User: The target is a YdhG-like domain-containing protein from Blastococcus, possibly just one domain of it. Its site spans strands, loops and a short stretch of helix.

Target sequence: MSGPEPFPDEAVRGYVDALTPDGRALFDRFSALVLAEHPEATMTWAYAMPTFVVGERRLHVGVWKHGLSLYGWDADRSGGFCDRYPTLCGDRGTLKLPHREMARIPDEHLRDLVRATFAA

Starting antibody Fv: VH: QVQLQESGPGLVKPSETLSLTCTVSGYSISDFGLWGWIRQPPGKGLEWIGSIYDDENANYNPSLKTRVTISVDTSKNQFSLKLSSVTAADTAVYYCAREDPYKVGGQWGLHHAFDIWGQGTMVTVSS VL: QSALTQPPSASGSPGQSVTISCTGTSSDVRLLDYVSWYQQHPGKAPKLMIYEVSKRPSGVPDRFSGSKSGNTASLTVSGLQAEDEADYYCSSVAYPYMIVFGGGTKLTVL

Co-folded model of the target and the binder:
């Protein structure tokens, strides 16, 4: 049904290649969870950051020294995540995942988030 | 109401660093949005300097990249511009601006345009 | 050279329509997908009139419209009024990420 894009975006590759080892590990963990839930997911470049695409839905992933920032997300599509971690969920489509929080959050909860985020 | 206000010295000597702050009111800078600096030399057009998200993910105009730093202070709801090694060519009105978020189809996005601008502050580089 | 080119001036009489062009480079096929237009009166900050080619922010009159065809985006001001006399700038996002402005067009209402 779906597969990887035929030509990966060069800006995405440059961005990911420039990540610190800790930032890369966090990005890779989250990316693996996205692909586990949505093997058809592709990655493009938008808002100057890597962007997951599943059908019509987009999720922008920023990586900085304190963790991941998810943009374009929707609190109504949290799969229980914002009930569990209310202080991580911003109002207008921002979700922050600091290194300390990511270390404590089970993959199961992140997969619930990903599933709800990309649900049709 | 979302409002942006530039502040900083209006006169800077050549070779020094231009430093400006944009104070944001009516909106949390840590919410979704892109925060930008744009300048306009007297009688000339608009030039994008750079933009930043609250997570310090910044992008700069390649022509200025080696001299520019944009920073965010979420605790003060402010973002800032530093432009080093200024010359007379850096004399301009400096604007801060926001790219507005919107929600369509159950997801947030940006308009890819600056919808809220500060009033601008004139910075003169003079020896 | 700017990636977006505008004529330096345009003019029309009250009640007429005027179209201002914004032409992009052919090497960036995405350049005109996110064109926006700003109006700037003397001494004032720019005001967003059009975003994403043809969408109007709330409060912008429908006599301002945007379109694109090929490698050219256009702003059309119909029913020209004296207060429409201003500078107009197109803008977009160049790959991988650079916000660019056209050189600006001074619109004179005759």
């Amino acid at each position: 049904m779906s597969g990887p894009e035929p030509f990966p975006d060069e800006a995405v590759r440059g961005y990911v290649d420039a990540l610190t080892p800790d930032g890369r590990a966090l990005f890779d963990r989250f990316s693996a969870l996205v692909l586990a839930e949505h093997p058809e997911a592709t990655m493009t470049w938008a808002y100057a950051m890597p962007t997951f695409v599943v059908g019509e839905r987009r999720l922008h992933v920023g990586v900085w020294k304190h963790g991941l920032s998810l943009y374009g997300w929707d609190a109504d599509r949290s799969g229980g995540f914002c009930d569990r971690y209310p202080t991580l969920c911003g109002d207008r489509g921002t979700l922050k995942l600091p290194h300390r929080e990511m270390a404590r959050i089970p993959d199961e909860h992140l997969r619930d988030l990903v599933r709800a985020t990309f649900a049709a | 109401q979302v409002q942006l206000q530039e502040s900083g010295p209006g006169l800077v000597k050549p070779s020094e660093t231009l430093s400006l702050t944009c104070t944001v009111s009516g909106y949390s800078i840590s919410d979704f949005g892109l925060w930008g600096w744009i300048r306009q030399p007297p009688g000339k057009g608009l030039e994008w300097i750079g933009s930043i998200y609250d997570d310090e993910n910044a992008n700069y105009n390649p022509s200025l990249k080696t001299r520019v730093t944009i920073s965010v202070d979420t605790s003060k709801n402010q973002f800032s511009l530093k432009l080093s090694s200024v010359t007379a060519a850096d004399t301009a009105v400096y604007y801060c601006a926001r790219e507005d978020p919107y929600k369509v189809g159950g997801q947030w996005g940006l308009h890819h345009a600056f919808d809220i601008w500060g009033q601008g502050t004139m910075v003169t580089v003079s020896s | 050279q700017s990636a977006l080119t505008q004529p330096p001036s345009a003019s029309g009489s009250p009640g007429q329509s005027v179209t201002i062009s914004c032409t992009g480079t052919s090497s960036d096929v995405r350049l005109l997908d996110y064109v926006s237009w700003y109006q700037q009166h003397p001494g004032k900050a720019p005001k967003l009139m059009i975003y994403e080619v043809s969408k109007r922010p709330s409060g912008v009159p429908d006599r301002f419209s945007g379109s694109k065809s090929g490698n050219t985006a256009s702003l059309t001001v119909s029913g020209l009024q004296a207060e429409d006399e201003a500078d107009y700038y197109c803008s977009s996002v160049a790959y991988p990420y650079m916000i660019v402005f056209g050189g600006g067009t001074k619109l004179t209402v005759l």

How should I read the comparisons?

Reply: Structures and binding effects all come from a prediction model, so they are plausible estimates rather than measurements. Each mutant is compared with the baseline, the best design so far. H: and L: mark the antibody's heavy and light chains, each numbered sequentially; unprefixed residues are the target's.

User: In CDR-L3, L:Y95 hydrogen-bonds to D9 and A11's backbone and rests against W45, which L:P96's backbone binds. What do L:Y95->F and L:P96->I do?

Reply: Predicted binding is greatly reduced, and no reliable pose emerges. Losing tyrosine's hydroxyl or proline's rigidity may unsettle this loop.

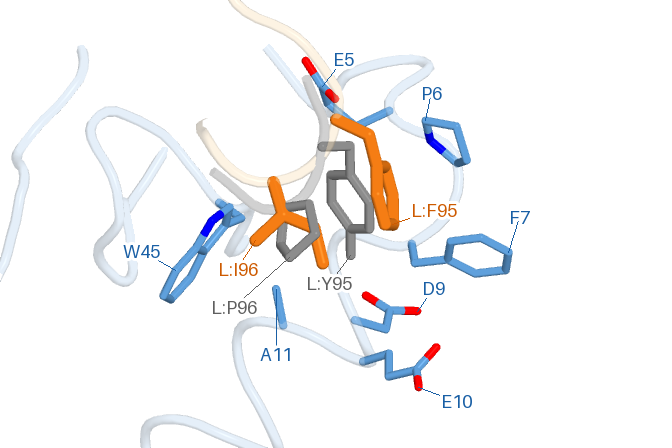
L:Y95->F and L:P96->I near D9, A11 and W45, with old side chains gray, new ones orange and target residues blue. These views use one predicted model apiece and draw its polar contacts as dashes; the text follows the consensus of the predictions, so the two can differ.

User: H:Y53 touches M49 and Y71 and bonds to Y47's backbone, H:L110 holds Y47, and L:R30 pairs with D9. What about H:Y53->F, H:L110->I and L:R30->I?

Reply: Predicted affinity decreases. The pose shifts, and although both new heavy-chain residues touch Y47, their hydrogen bonds to it vanish, as does the D9 salt bridge. Nonpolar contact apparently cannot replace these links.

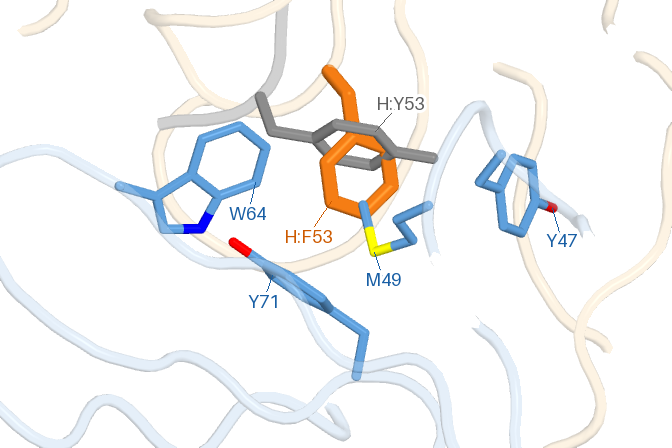
H:Y53->F among Y47, M49, W64 and Y71.

User: H:F32 lies against Y71 and R92, H:D54 bonds to Y71 and K96, and H:E99 has no stable contact. And with H:F32->R, H:D54->E and H:E99->R?

Reply: They are predicted to weaken binding severely, leaving the pose uncertain. Arginine beside R92 may be repelled, and glutamate may overshoot aspartate's partners.

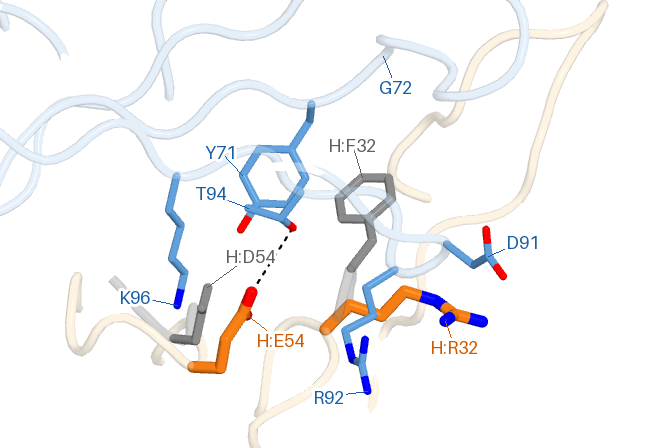
H:F32->R and H:D54->E near Y71, R92 and K96.

User: Consider H:F32->Y, H:N57->D and H:G109->N. Besides that phenylalanine's contacts, H:N57 grazes Y15, A48 and M49, and H:G109 grazes Y47.

Reply: This mutant is far inferior by the score. Without a dependable pose the cause is unclear, though a hydroxyl may crowd H:F32's space.

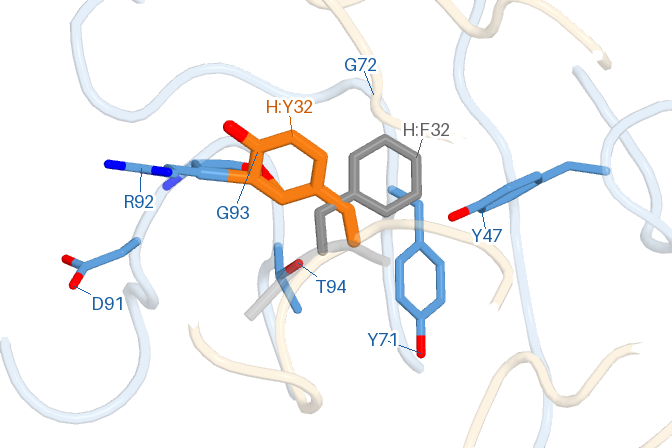
H:F32->Y near Y47, Y71 and R92.

User: In CDR-H3, H:P101 brushes R92, while the backbones of H:G105 and H:G106 bond to R57. How do H:P101->I, H:G105->K and H:G106->S fare?

Reply: Predicted binding is essentially unchanged, so the baseline stays. Both R57 bonds survive, plausibly because they need no side chain. H:S106 adds contact with D74 and R77, while H:F32 loses R92.

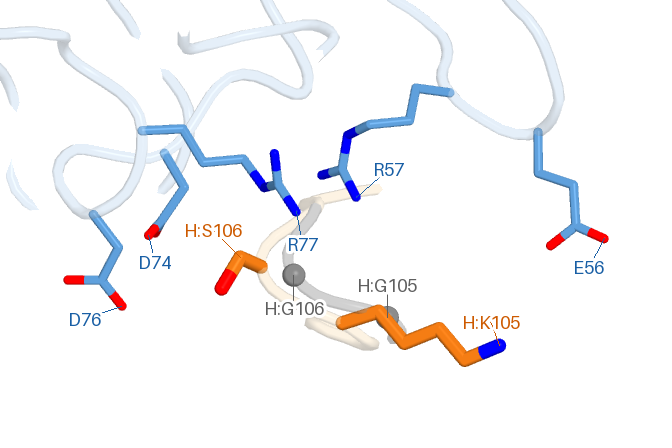
H:G106->S and H:G105->K near R57, D74 and R77.

User: H:W108 covers G72, R92 and G93, and H:H112 leans on Y47. What follows from H:W108->Y and H:H112->D?

Reply: The pair is predicted to diminish binding. Tyrosine keeps the same neighbors, but aspartate hardly reaches Y47, and H:F32 loses R92 and T94. Smaller side chains may fill this surface less well.

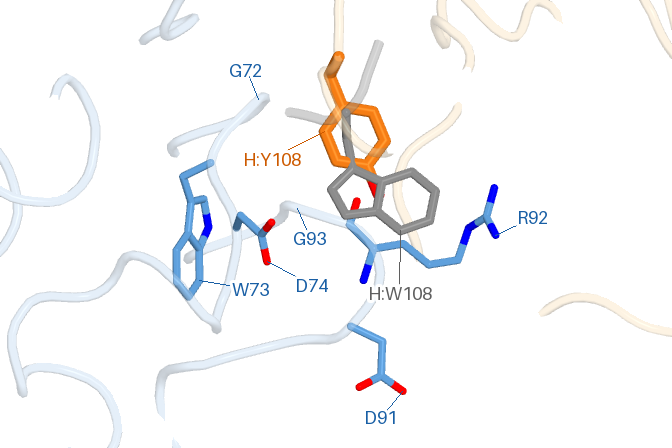
H:W108->Y beside G72, R92 and G93.

User: H:D54 pairs with K96, and L:Y97 sits against Y47 and A48. What of H:D54->K with L:Y97->R?

Reply: Predicted affinity decreases sharply, with no trustworthy pose. Lysine would face K96's positive charge, and arginine may suit the Y47 patch less than a ring does.

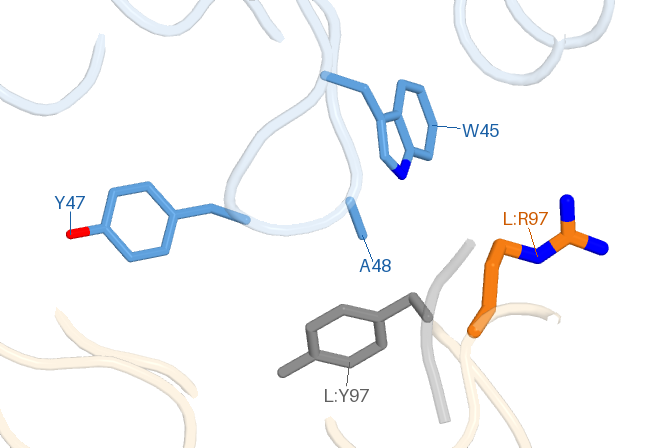
L:Y97->R overlaid on the baseline pose, near W45, Y47 and A48.

User: Take H:D31->T, H:N59->E and H:L110->F. The old residues lie near the like-charged D91, skim A48 and hold Y47, respectively.

Reply: Predicted binding is much reduced, and the model cannot place the antibody reliably. Any relief of charge repulsion seems outweighed, perhaps because H:L110's space tolerates other shapes poorly.

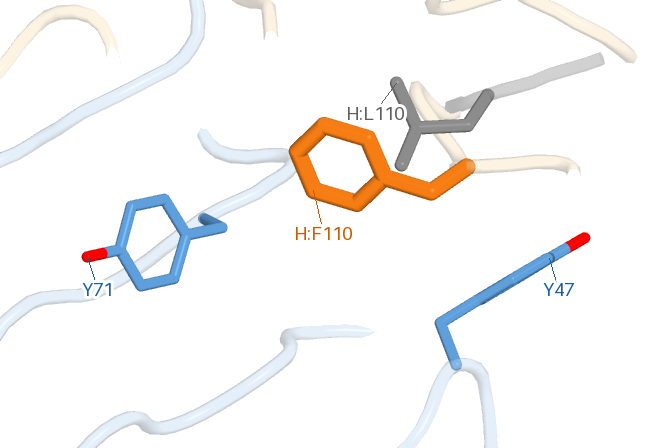
H:L110->F near Y47 and Y71.

User: H:P101 only brushes R92, and neither H:V104 nor L:V29 has a lasting target contact. What about H:P101->S, H:V104->E and L:V29->S?

Reply: Predicted binding is improved, and this becomes the baseline. H:S101 hydrogen-bonds to R92 through both backbone and side chain, while the other new residues stay clear of the target. A small polar partner for arginine is the likeliest explanation, though it is not isolated.

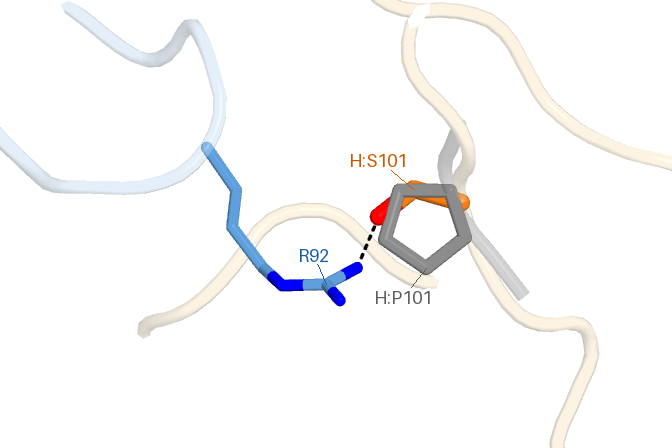
H:P101->S beside R92.

User: H:F32 now touches Y47, Y71, R92 and T94; H:Y53 touches Y47, M49 and Y71; H:D55 bonds to S69 and Y71. And H:F32->Y, H:Y53->H and H:D55->M?

Reply: The mutant is inferior by the score. Both new rings lose Y47, and methionine merely grazes W64 and K96. It cannot reproduce aspartate's hydrogen bonds, which probably contributes.

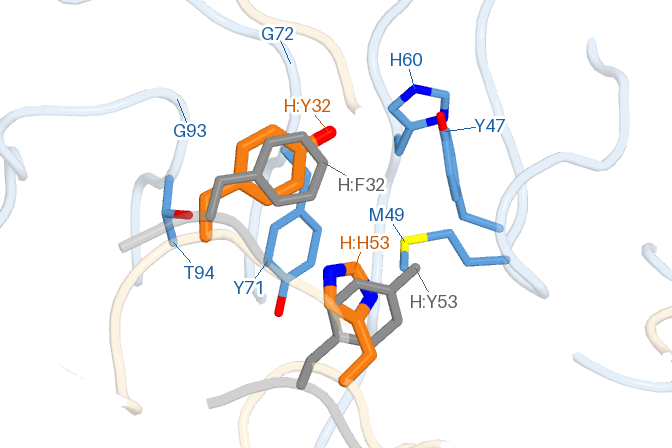
H:F32->Y and H:Y53->H near Y47, M49 and Y71.

User: H:D55 also rests on W64, H:N59 skims A48, and H:G106 bonds to R57. What happens with H:D55->S, H:N59->Q and H:G106->A?

Reply: They are predicted to weaken binding considerably. Glutamine meets A48 and alanine meets R77, but the R57 bond goes and serine has no stable partner. Aspartate's reach and carboxylate seem hard to replace.

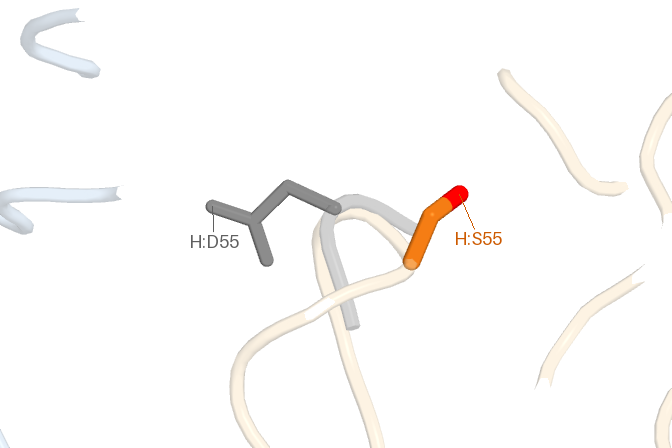
H:D55->S with the old binder overlaid on the new pose, and no target residue near enough to draw.

User: In CDR-H1, H:S30 just reaches T94, and H:W35 makes no consistent contact. What do H:S30->D and H:W35->Y give?

Reply: They are predicted to boost binding, and both join the baseline. H:D30 forms a salt bridge with K96, H:Y35 hydrogen-bonds to R92, and H:D31 now bonds to D91's backbone, no longer facing its charge. Both mutations complement basic residues, so either could be responsible.

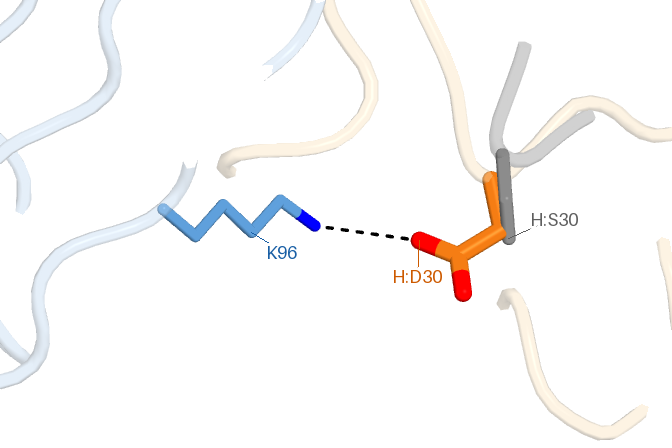
H:S30->D beside K96.

User: Here H:F32 contacts Y47, Y71 and G72, its backbone bonding to R92 and T94, while H:D100 grazes R92. How about H:F32->Y with H:D100->Y?

Reply: Predicted affinity decreases steeply. H:Y32 touches only R92 and T94, H:Y100 finds no partner, and H:D30's salt bridge disappears. The hydroxyl may displace CDR-H1, consistent with the earlier mutants carrying it.

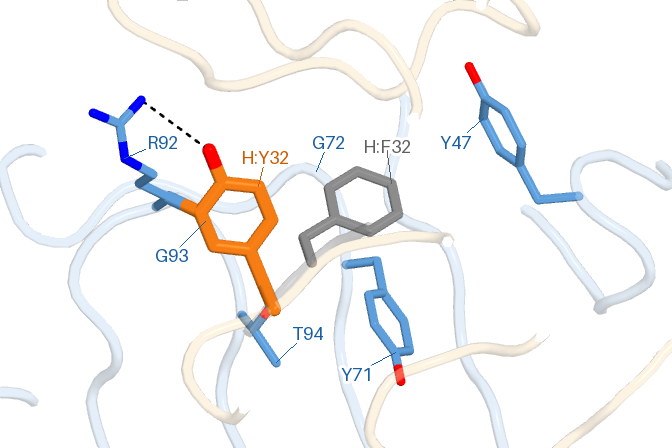
H:F32->Y near Y47, Y71, R92 and T94.

User: H:D31 bonds to D91, R92 and T94, H:Y53 holds Y47 and M49, and L:Y95 spans D9, A11 and W45. What about H:D31->G, H:Y53->I and L:Y95->H?

Reply: Predicted binding is reduced. Glycine gives up those hydrogen bonds, isoleucine retains only nonpolar contact with Y47, and histidine keeps D9 and W45 but loses A11. Each shorter replacement appears to do only part of the job.

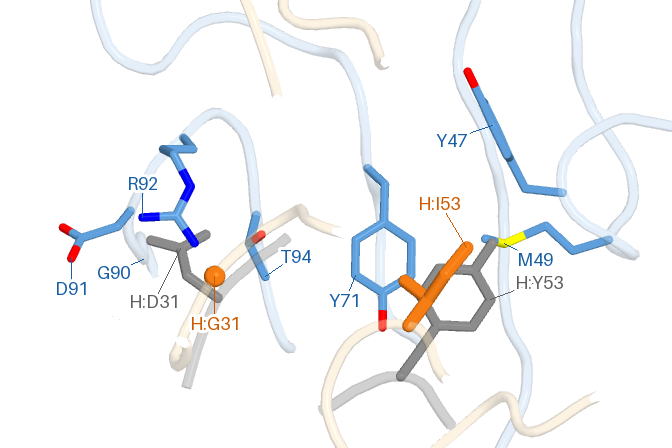
H:D31->G and H:Y53->I near Y47, M49, D91, R92 and T94.

User: H:F32 and H:H112 both touch Y47, and L:P96 bonds to W45. And if they become H:F32->N, H:H112->Y and L:P96->A?

Reply: This is predicted to diminish binding drastically, with no convincing pose. Removing the phenyl ring or loosening CDR-L3 could each explain it.

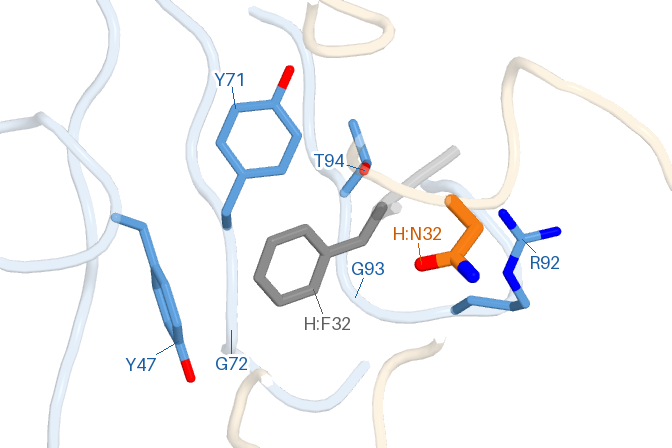
H:F32->N overlaid on the baseline pose, near Y47, Y71 and R92.

User: With H:D31 bonded along the D91 loop and L:Y95 to D9 and A11, what do H:D31->L and L:Y95->D do?

Reply: The mutant is far inferior by the score. Leucine touches D91 and R92 without hydrogen bonds, aspartate scarcely reaches W45, and H:D30 loses K96. The new acid may also be repelled by D9.

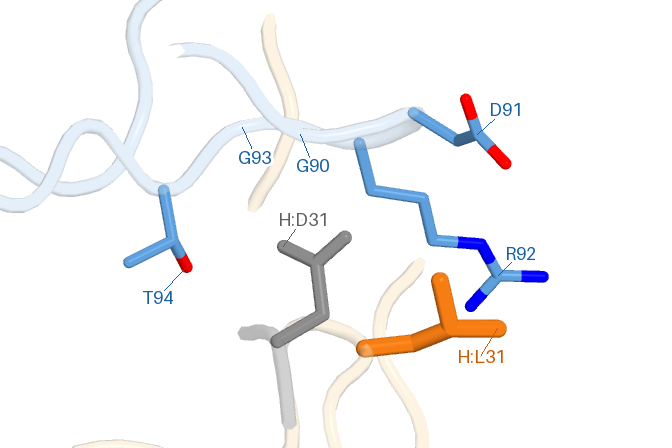
H:D31->L near G90, D91, R92 and T94.

User: Which design comes out best?

Reply: The one carrying H:S30->D, H:W35->Y, H:P101->S, H:V104->E and L:V29->S. Its predicted binding is greatly improved over the start, and its modelled interface is confident.

Final sequence: VH: QVQLQESGPGLVKPSETLSLTCTVSGYSIDDFGLYGWIRQPPGKGLEWIGSIYDDENANYNPSLKTRVTISVDTSKNQFSLKLSSVTAADTAVYYCAREDSYKEGGQWGLHHAFDIWGQGTMVTVSS VL: QSALTQPPSASGSPGQSVTISCTGTSSDSRLLDYVSWYQQHPGKAPKLMIYEVSKRPSGVPDRFSGSKSGNTASLTVSGLQAEDEADYYCSSVAYPYMIVFGGGTKLTVL

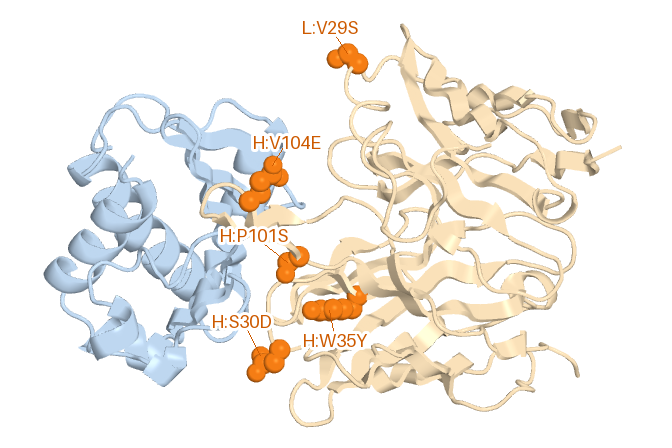
The final complex, with the target pale blue, the binder pale orange and side chains differing from the start as orange spheres.

User: What does this target want from a binder?

Reply: Mutations always came in groups, so individual roles are inferred. The predictions favor acids at H:D30 and H:D54 for K96, hydrogen-bonding partners at H:Y35 and H:S101 for R92, and aspartates at H:D31 for the D91 loop and H:D55 for S69 and Y71.

They also favor H:F32, H:Y53, H:L110, H:H112 and L:Y97 enclosing Y47, a broad ring at H:W108, and L:Y95 with L:P96 against D9 and W45. H:G105 and H:G106 can accept some side chains while their backbones hold R57.

They disfavor replacing H:F32, even with tyrosine, placing like charges near K96 or D9, and trading hydrogen bonds for nonpolar bulk.